# Shaping a minibinder for a helix-turn-helix protein

The target is a helix-turn-helix domain-containing protein from unclassified Cenarchaeum.

Target sequence: MYRSCGFRIELTHSQARHISNIRDSQRFVYNWAVERLLADPTLTAYDLSKEFTKVRRSVRWLQRVERIYQNTAIHQVRAAADVSNKYGNGELSLRSRKRSNTKAISCDV

Starting binder: SPAEAEVDRLLRRLLRLYARIQLLSPEVAKRTPAVTIDPDAIFDAVFGISERPDTDTEAEAAERTRRRVERGIDYFESLIEYLRAAKAQ

In silico complex, binder last:
Amino acid sequence: MYRSCGFRIELTHSQARHISNIRDSQRFVYNWAVERLLADPTLTAYDLSKEFTKVRRSVRWLQRVERIYQNTAIHQVRAAADVSNKYGNGELSLRSRKRSNTKAISCDV
Amino acid sequence: SPAEAEVDRLLRRLLRLYARIQLLSPEVAKRTPAVTIDPDAIFDAVFGISERPDTDTEAEAAERTRRRVERGIDYFESLIEYLRAAKAQ
């Protein structure tokens, strides 16, 4: 049985900024991939990653975030699209991610 | 500083574990739809970004952060094990 505990990691300004940049980058890449998949649902995660390489090359602030986190967002979108197709008629149910915080797991202990 | 560098190293490890959770969660949903884990909620619960308390020395603050990051690493490793087991079913 897995168990969630409430704790927060106190960060320096520099650490917090970098983590915020990662999260912002992932939201951008997620939304970009959603739009690409809605236009062409046959794109694989590999195809999206290849297309994203071109986008990343031309956008300075994306280059500041490690590629691994951006590729993770691409794979998340492809996997979510596969789930949507398998279990529903959902328009892929691929909604754009906004900056709002959504909490599904929280530990108050 | 050596203490700050160690915290940064552990934070990078923690973030890579989080990325694994981001990848595993949709795969588990594909195989076991009743199991739903939202990586964004996990991120917000763990990485609640805040200023450190004024009452600590730099060394005390770094050591407290290090301990919390190590707890986060243990937590994410356990969650990854849970997700892998759920995926296998």

All structures and binding effects here are computed, and only experiments could confirm them.

## The first helix and nearby positions

Problem: Binder Q22, in the first helix, hydrogen-bonds to target Q26 and rests against target T72. Binder E51, on the strand, has no steady partner. Should we expect Q22Y+E51H to boost binding?

Solution: No, expect a steep decline, with no reliable placement of the binder. Tyrosine may fit poorly where glutamine made its polar contact, though the trial does not separate the edits. The starting binder remains the parent sequence, the best design so far, which changes only when a trial improves on it.

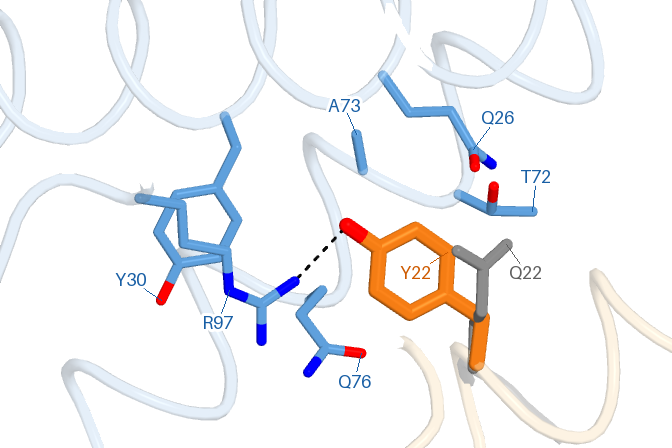
Q22Y among target Q26, T72 and Q76, with the old side chain gray, the new one orange and target residues blue. Throughout, dashed lines are the polar contacts of just the one model drawn; the discussion ignores those that don't recur across predictions.

Problem: Neither binder E4, in the first helix, nor binder P33, in a loop, touches the target steadily. How would E4L+P33F fare against the parent sequence?

Solution: Likely far worse, and no dependable bound arrangement emerges. The original contacts do not explain this.

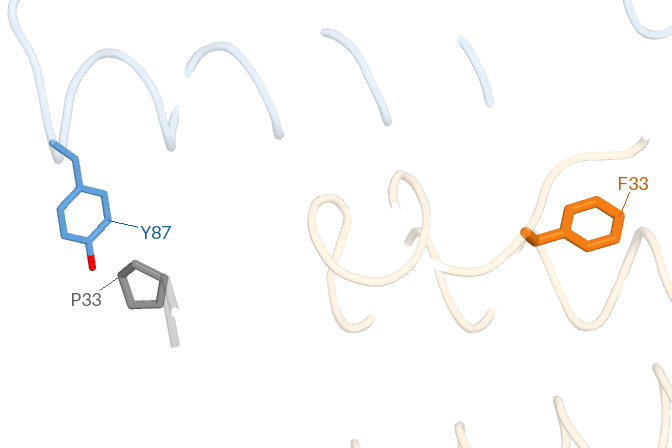
P33F beside target Y87, with the variant overlaid on the earlier pose.

## The strand and the helices around it

Problem: On the binder's strand, F47 lies against target I19. By your best estimate, does F47Y strengthen, weaken or preserve binding?

Solution: It weakens it, by this prediction. The ring still meets target I19, so the cost may come from bringing a hydroxyl into nonpolar surroundings without a hydrogen-bond partner.

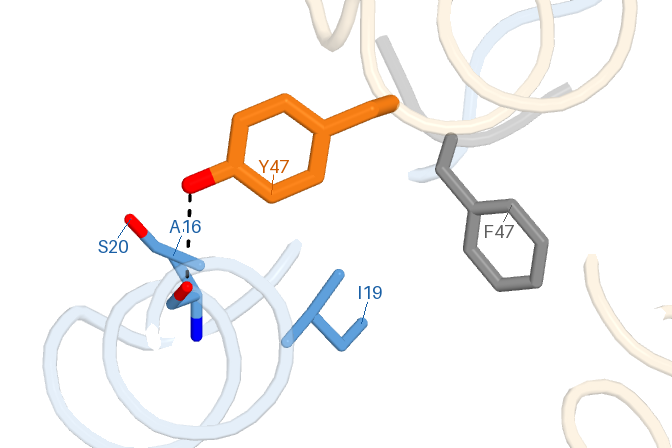
F47Y near target A16, I19 and S20.

Problem: Further along the strand, binder S50 only grazes target E10 and L11. Should we expect S50R to help binding?

Solution: Yes, a boost is likely, and S50R enters the parent sequence. The new arginine lies against target R8. Both are positive, but arginines can stack their flat ends and long stems, which may outweigh the repulsion.

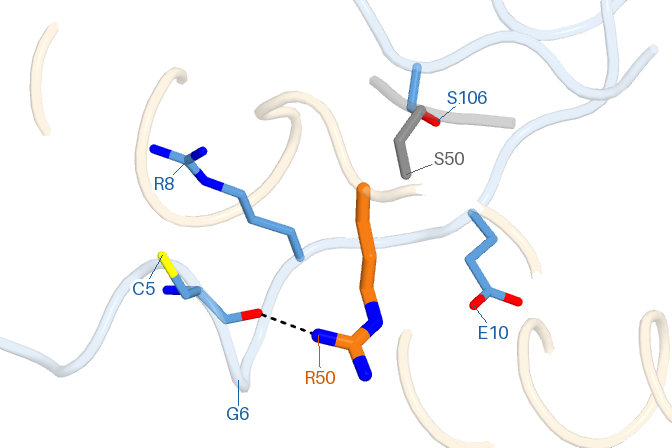
S50R near target R8 and E10, with the old binder overlaid on the new pose.

Problem: In the first helix, binder D8 hydrogen-bonds to target Q15. Were the binder to carry D8L, how would it fare?

Solution: Likely far worse than the parent sequence, with no convincing docked position. Leucine's side chain cannot hydrogen-bond, which suggests that this polar link helps anchor the helix.

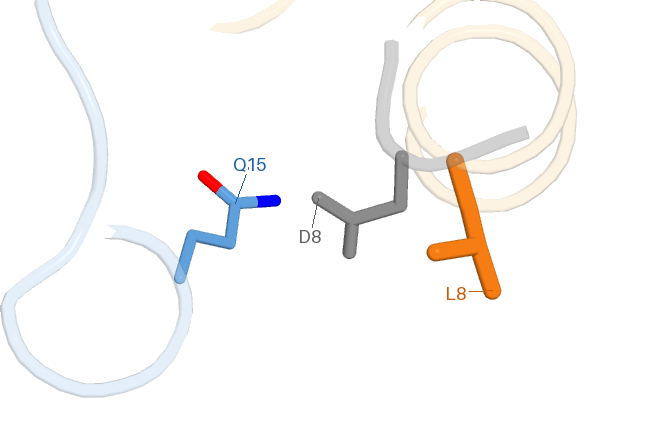
D8L beside target Q15.

Problem: Binder E51 lacks a steady contact, and R52, in the loop after it, brushes target E10 and T12. Does E51L+R52P strengthen, weaken or preserve binding?

Solution: It weakens it, by this estimate. Binder L51 reaches target H13 and P52 skims target E10, but binder R16 loses its salt bridge to target E66, and binder P33 leaves target Y87. Proline may restrict the backbone at the strand's end, although either edit could be responsible.

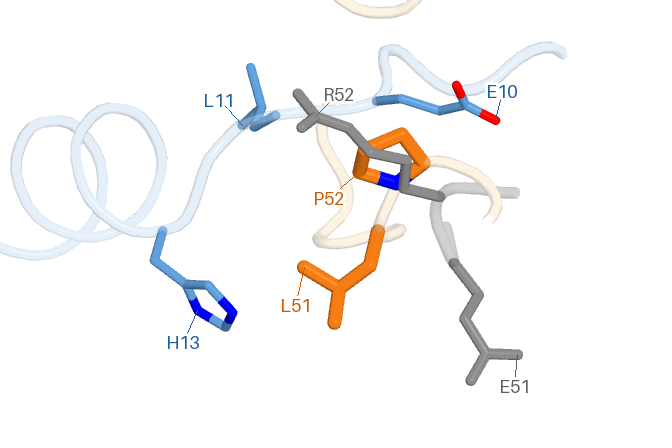
E51L+R52P near target E10, L11 and H13, with the old binder overlaid on the new pose.

Problem: Binder P26, in the first helix, sits against target A79, while binder E51 remains unpartnered. Should we expect a boost from P26Y+E51R?

Solution: No, expect little change, so neither edit is kept. Binder Y26 touches target Q76 and A79 and hydrogen-bonds to target R97, while binder R51 grazes target V109. Losses elsewhere may cancel these gains, as binder P33 and R50 part from target Y87 and R8.

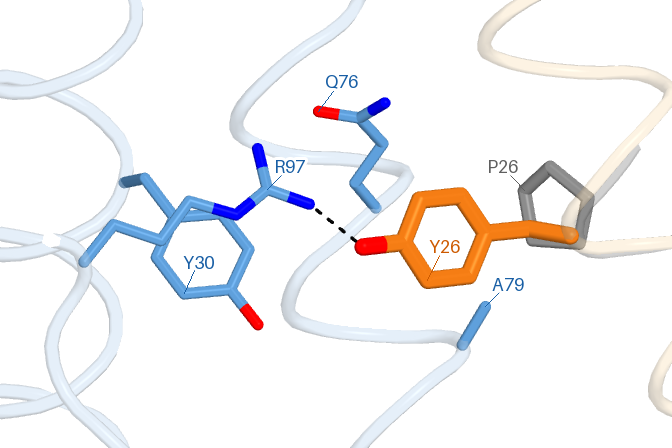
P26Y among target Y30, Q76, A79 and R97.

## The nonpolar faces of the helices

Problem: Binder V46, in the second helix, nestles against target F7 and I9 and shares a backbone hydrogen bond with the latter. How would V46K fare relative to the parent sequence?

Solution: Likely far worse. The lysine finds no steady contact and the binder shifts, picking up target H18 and I68 but losing links to target Q26, A79 and D82. A long, charged side chain probably cannot settle on the nonpolar patch that valine covered.

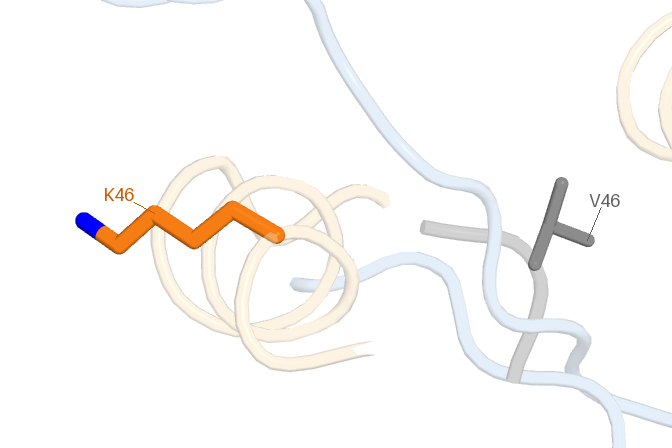
V46K, with the old binder overlaid on the new pose and no target residue near enough to draw.

Problem: The binder's L11, in the first helix, fits against the target's L11, Q15 and I19. What is your estimate for L11H: stronger, weaker or unchanged binding?

Solution: Much weaker, by this prediction, and the binder cannot be placed with confidence. A polar, flat ring seems a poor substitute for leucine in this largely oily pocket.

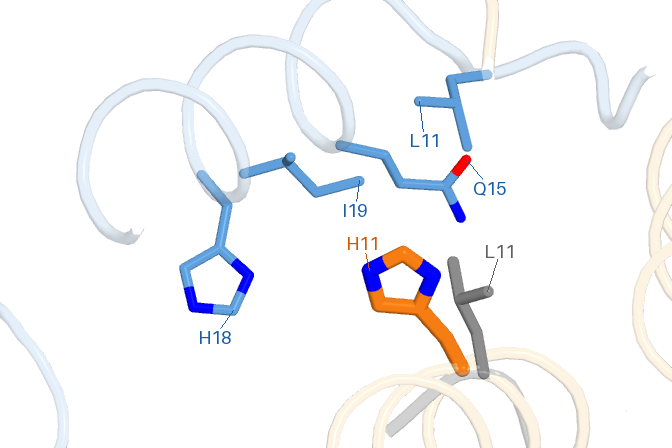
Binder edit L11H among target L11, Q15, H18 and I19.

Problem: Along the same helix, binder L23 leans on target T72 and H75. Should we expect L23P to boost binding?

Solution: No, expect a decline. Proline only skims target T72, H75, Q76 and A79. Salt bridges form to target R23 and R97, but those to target E66 and D82 break. With no backbone NH to donate, proline probably distorts the helix as well as shortening its reach.

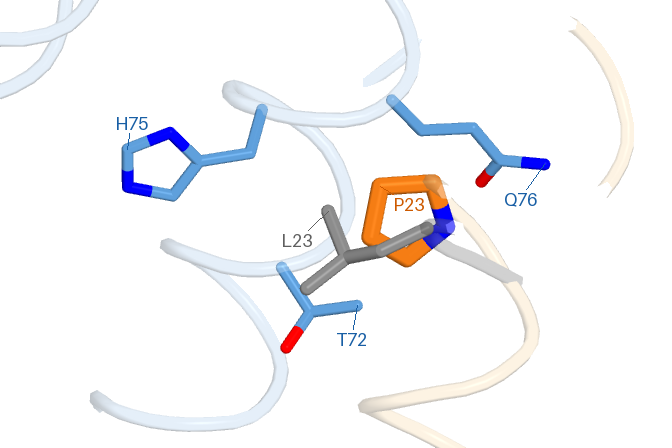
L23P near target T72, H75 and Q76, with the old binder overlaid on the new pose.

Problem: Binder L11 contacts target L11, Q15 and I19, and binder R16, also in the first helix, forms a salt bridge with target E66. How would a binder carrying L11M+R16V fare?

Solution: Likely far worse than the parent sequence. Methionine keeps only target L11, and valine gives up the salt bridge for a glancing touch on target Y69. Looser packing and the lost charge pair are both plausible causes, and this trial cannot tell them apart.

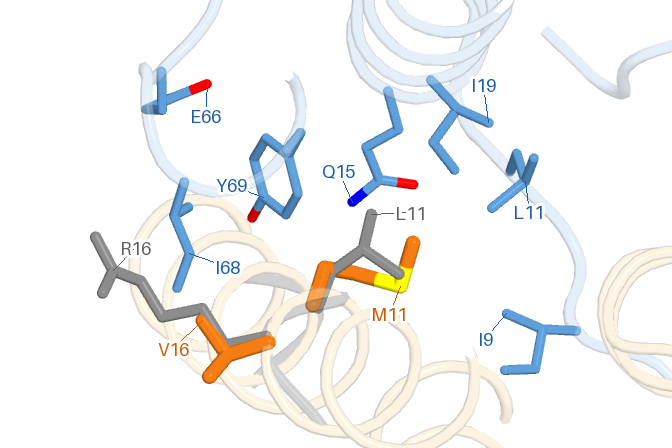
L11M+R16V near target L11, Q15, I19, E66 and Y69.

Problem: In the second helix, binder F43 rests on target I19 and R23. Would you estimate that F43Y strengthens, weakens or preserves binding?

Solution: It preserves it, by this estimate, and the parent sequence stands. Tyrosine keeps the same partners. Its hydroxyl seems easier to accommodate here than at binder position 47, perhaps because target R23 makes the surroundings more polar.

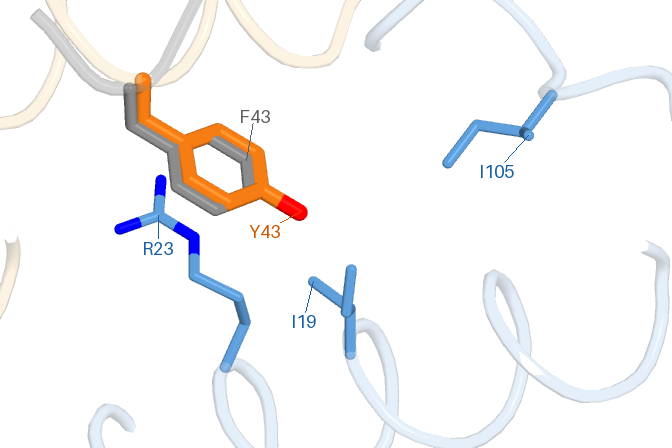
F43Y beside target I19, R23 and I105.

Problem: Return to binder L23, against target T72 and H75. Should we expect a gain from L23M?

Solution: No, expect about the same binding, so leucine stays. Methionine holds the same target residues. Unlike proline, it offers both a long nonpolar side chain and a backbone suited to a helix, which appears to be enough.

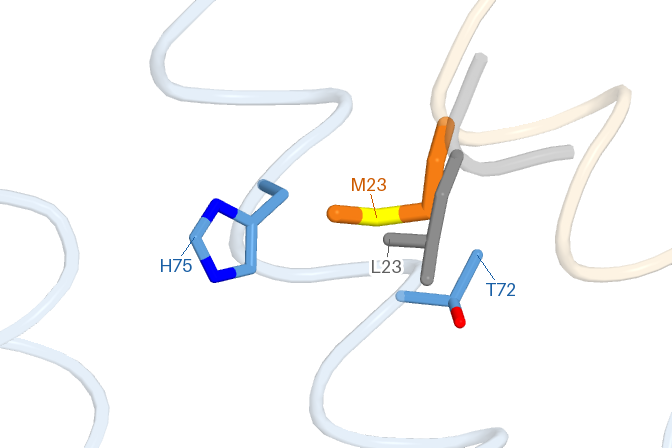
L23M beside target T72 and H75.

Problem: Binder L15, midway along the first helix, touches target I19 and Y69. Were the binder to carry L15W, how would it compare with the parent sequence?

Solution: It would likely be far worse. Tryptophan keeps those contacts and adds target I22, but the salt bridge from binder R16 to target E66 disappears. The bulky ring may keep the helix from seating properly, so touching more of the target need not help.

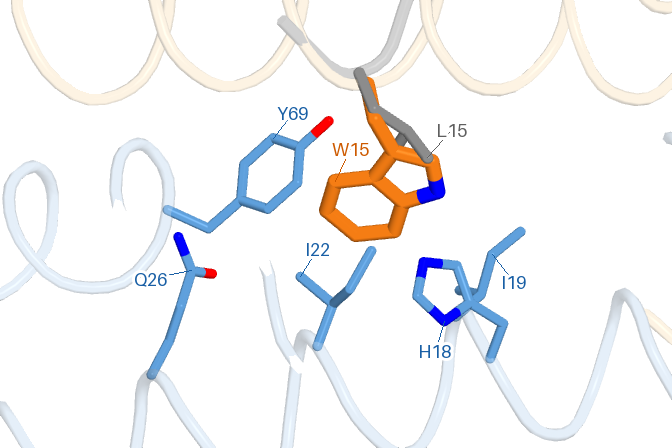
L15W among target I19, I22 and Y69.

## The target's strand and helical surface

Problem: Binder G48, on the strand, lightly touches target R8 and I9. Binder R68, in the third helix, hydrogen-bonds to the backbone of target R8, rests on target I9 and forms a salt bridge with target E10. Does G48D+R68E strengthen, weaken or preserve binding?

Solution: It strengthens it, by this estimate, and both edits join S50R in the parent sequence. Binder D48 pairs its backbone with target F7 and I9, binder V46 releases target I9, and binder E68 lies against target R8. Rearranged strand pairing and added negative charge near target R8 may both help, but neither edit can be credited alone.

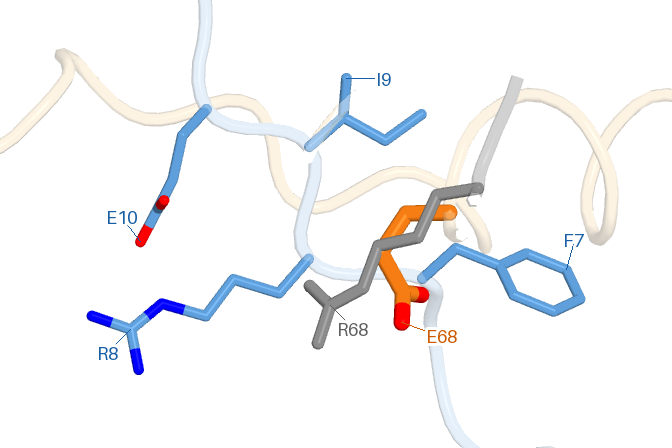
R68E beside target F7, R8, I9 and E10.

Problem: In this parent sequence, binder L11 touches target L11 and Q15. Should we expect L11E to improve binding?

Solution: No, expect a large decline, with no trustworthy model of the complex. Burying a charge beside the target's leucine is probably costly. Like the histidine trial, this points to a need for a nonpolar side chain.

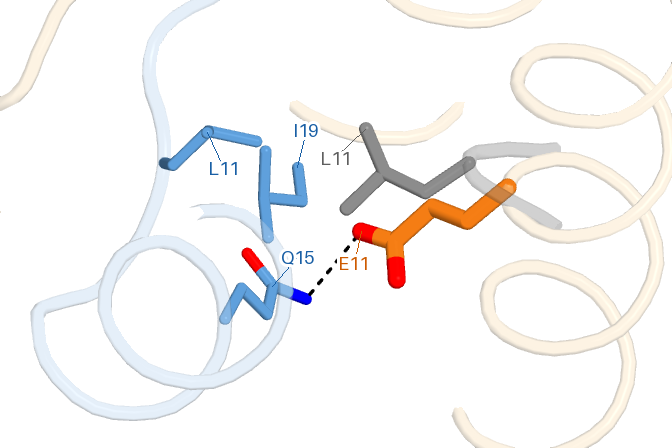
Binder edit L11E near target L11, Q15 and I19.

Problem: Binder P26 still sits within the first helix, against target A79. How would P26A fare?

Solution: Likely better than the parent sequence, and the edit is carried forward. Alanine only brushes target H75, Q76 and A79. Binder D40 switches its salt bridge from target R97 to R95, binder R50 regains target R8, and binder K30 loses its bridge to target D82. These exchanges do not clearly explain the gain. Removing proline may relax the helix, but P26Y+E51R brought no predicted benefit, so small size may matter too.

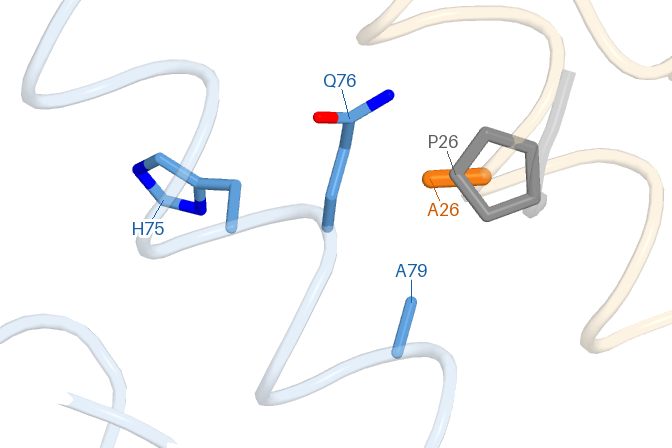
P26A near target H75, Q76 and A79.

Problem: The binder's F47 now lies against target F7 and I9. What is your best estimate for F47L: stronger, weaker or preserved binding?

Solution: Preserved, by this prediction, and the edit is not adopted. Leucine keeps target I9 while losing target F7. Together with F47Y, tried on an earlier parent sequence, this suggests that being nonpolar matters more here than having a ring.

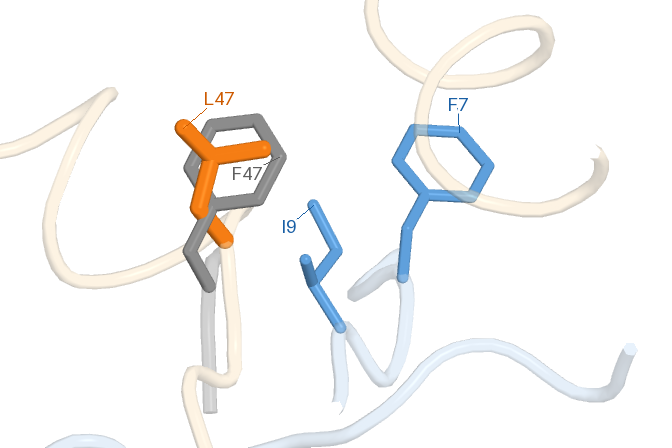
F47L beside target F7 and I9.

Problem: On the strand, binder E51 now grazes target E10, L11 and H13. Should we expect the charge reversal E51K to boost binding?

Solution: No, expect no real change, so glutamate stays. Lysine only skims target E10 and L11, and new contacts elsewhere with target I105 and V109 bring no evident benefit. This position seems too peripheral for its charge to matter much.

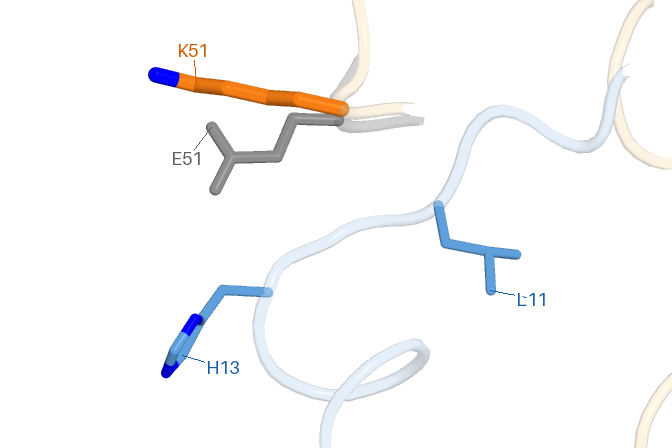
E51K near target L11 and H13.

## The interface as a whole

The best design carries G48D+S50R+R68E+P26A and is predicted to bind far better than the starting binder.

Final sequence: SPAEAEVDRLLRRLLRLYARIQLLSAEVAKRTPAVTIDPDAIFDAVFDIRERPDTDTEAEAAERTRREVERGIDYFESLIEYLRAAKAQ

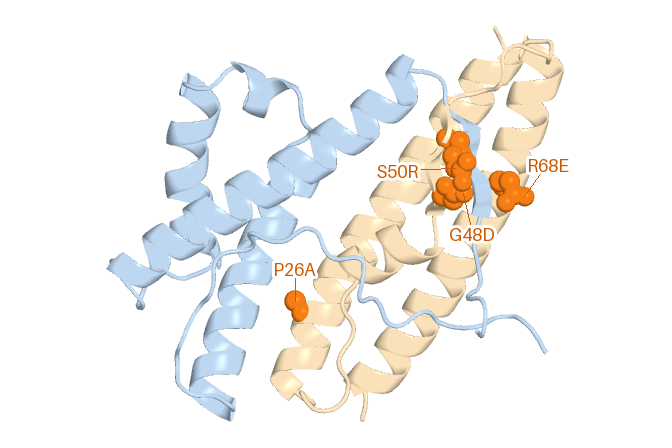
The whole final complex, with the target pale blue, the binder pale orange and side chains that differ from the start as orange spheres.

What, then, does this target want? Against its helices, the predictions favor a binder helix with medium-sized nonpolar side chains: L11 against target L11 and Q15, L15 against target I19 and Y69, and leucine or methionine at 23 against target T72 and H75. Alanine is favored over proline at binder position 26. Polar contacts flank this face, joining binder D8 to target Q15, binder R16 to target E66 and binder Q22 to target Q26, although of these only D8 is tested alone.

Along the target's strand, the predictions favor backbone pairing, which in the final model joins binder V46, D48, R50 and R52 to target F7, I9 and L11. They also favor surrounding target R8 with an arginine at binder position 50 and acidic residues at 48 and 68, tested only as a pair. Nearby, binder position 43 accepts phenylalanine or tyrosine, 46 suits valine, 47 accepts phenylalanine or leucine, and 51 tolerates either charge.

In the binder, the predictions disfavor polar or charged side chains at 11, lysine at 46, tryptophan at 15, tyrosine at 47, proline at 23, and leucine in place of the hydrogen-bonding aspartate at 8.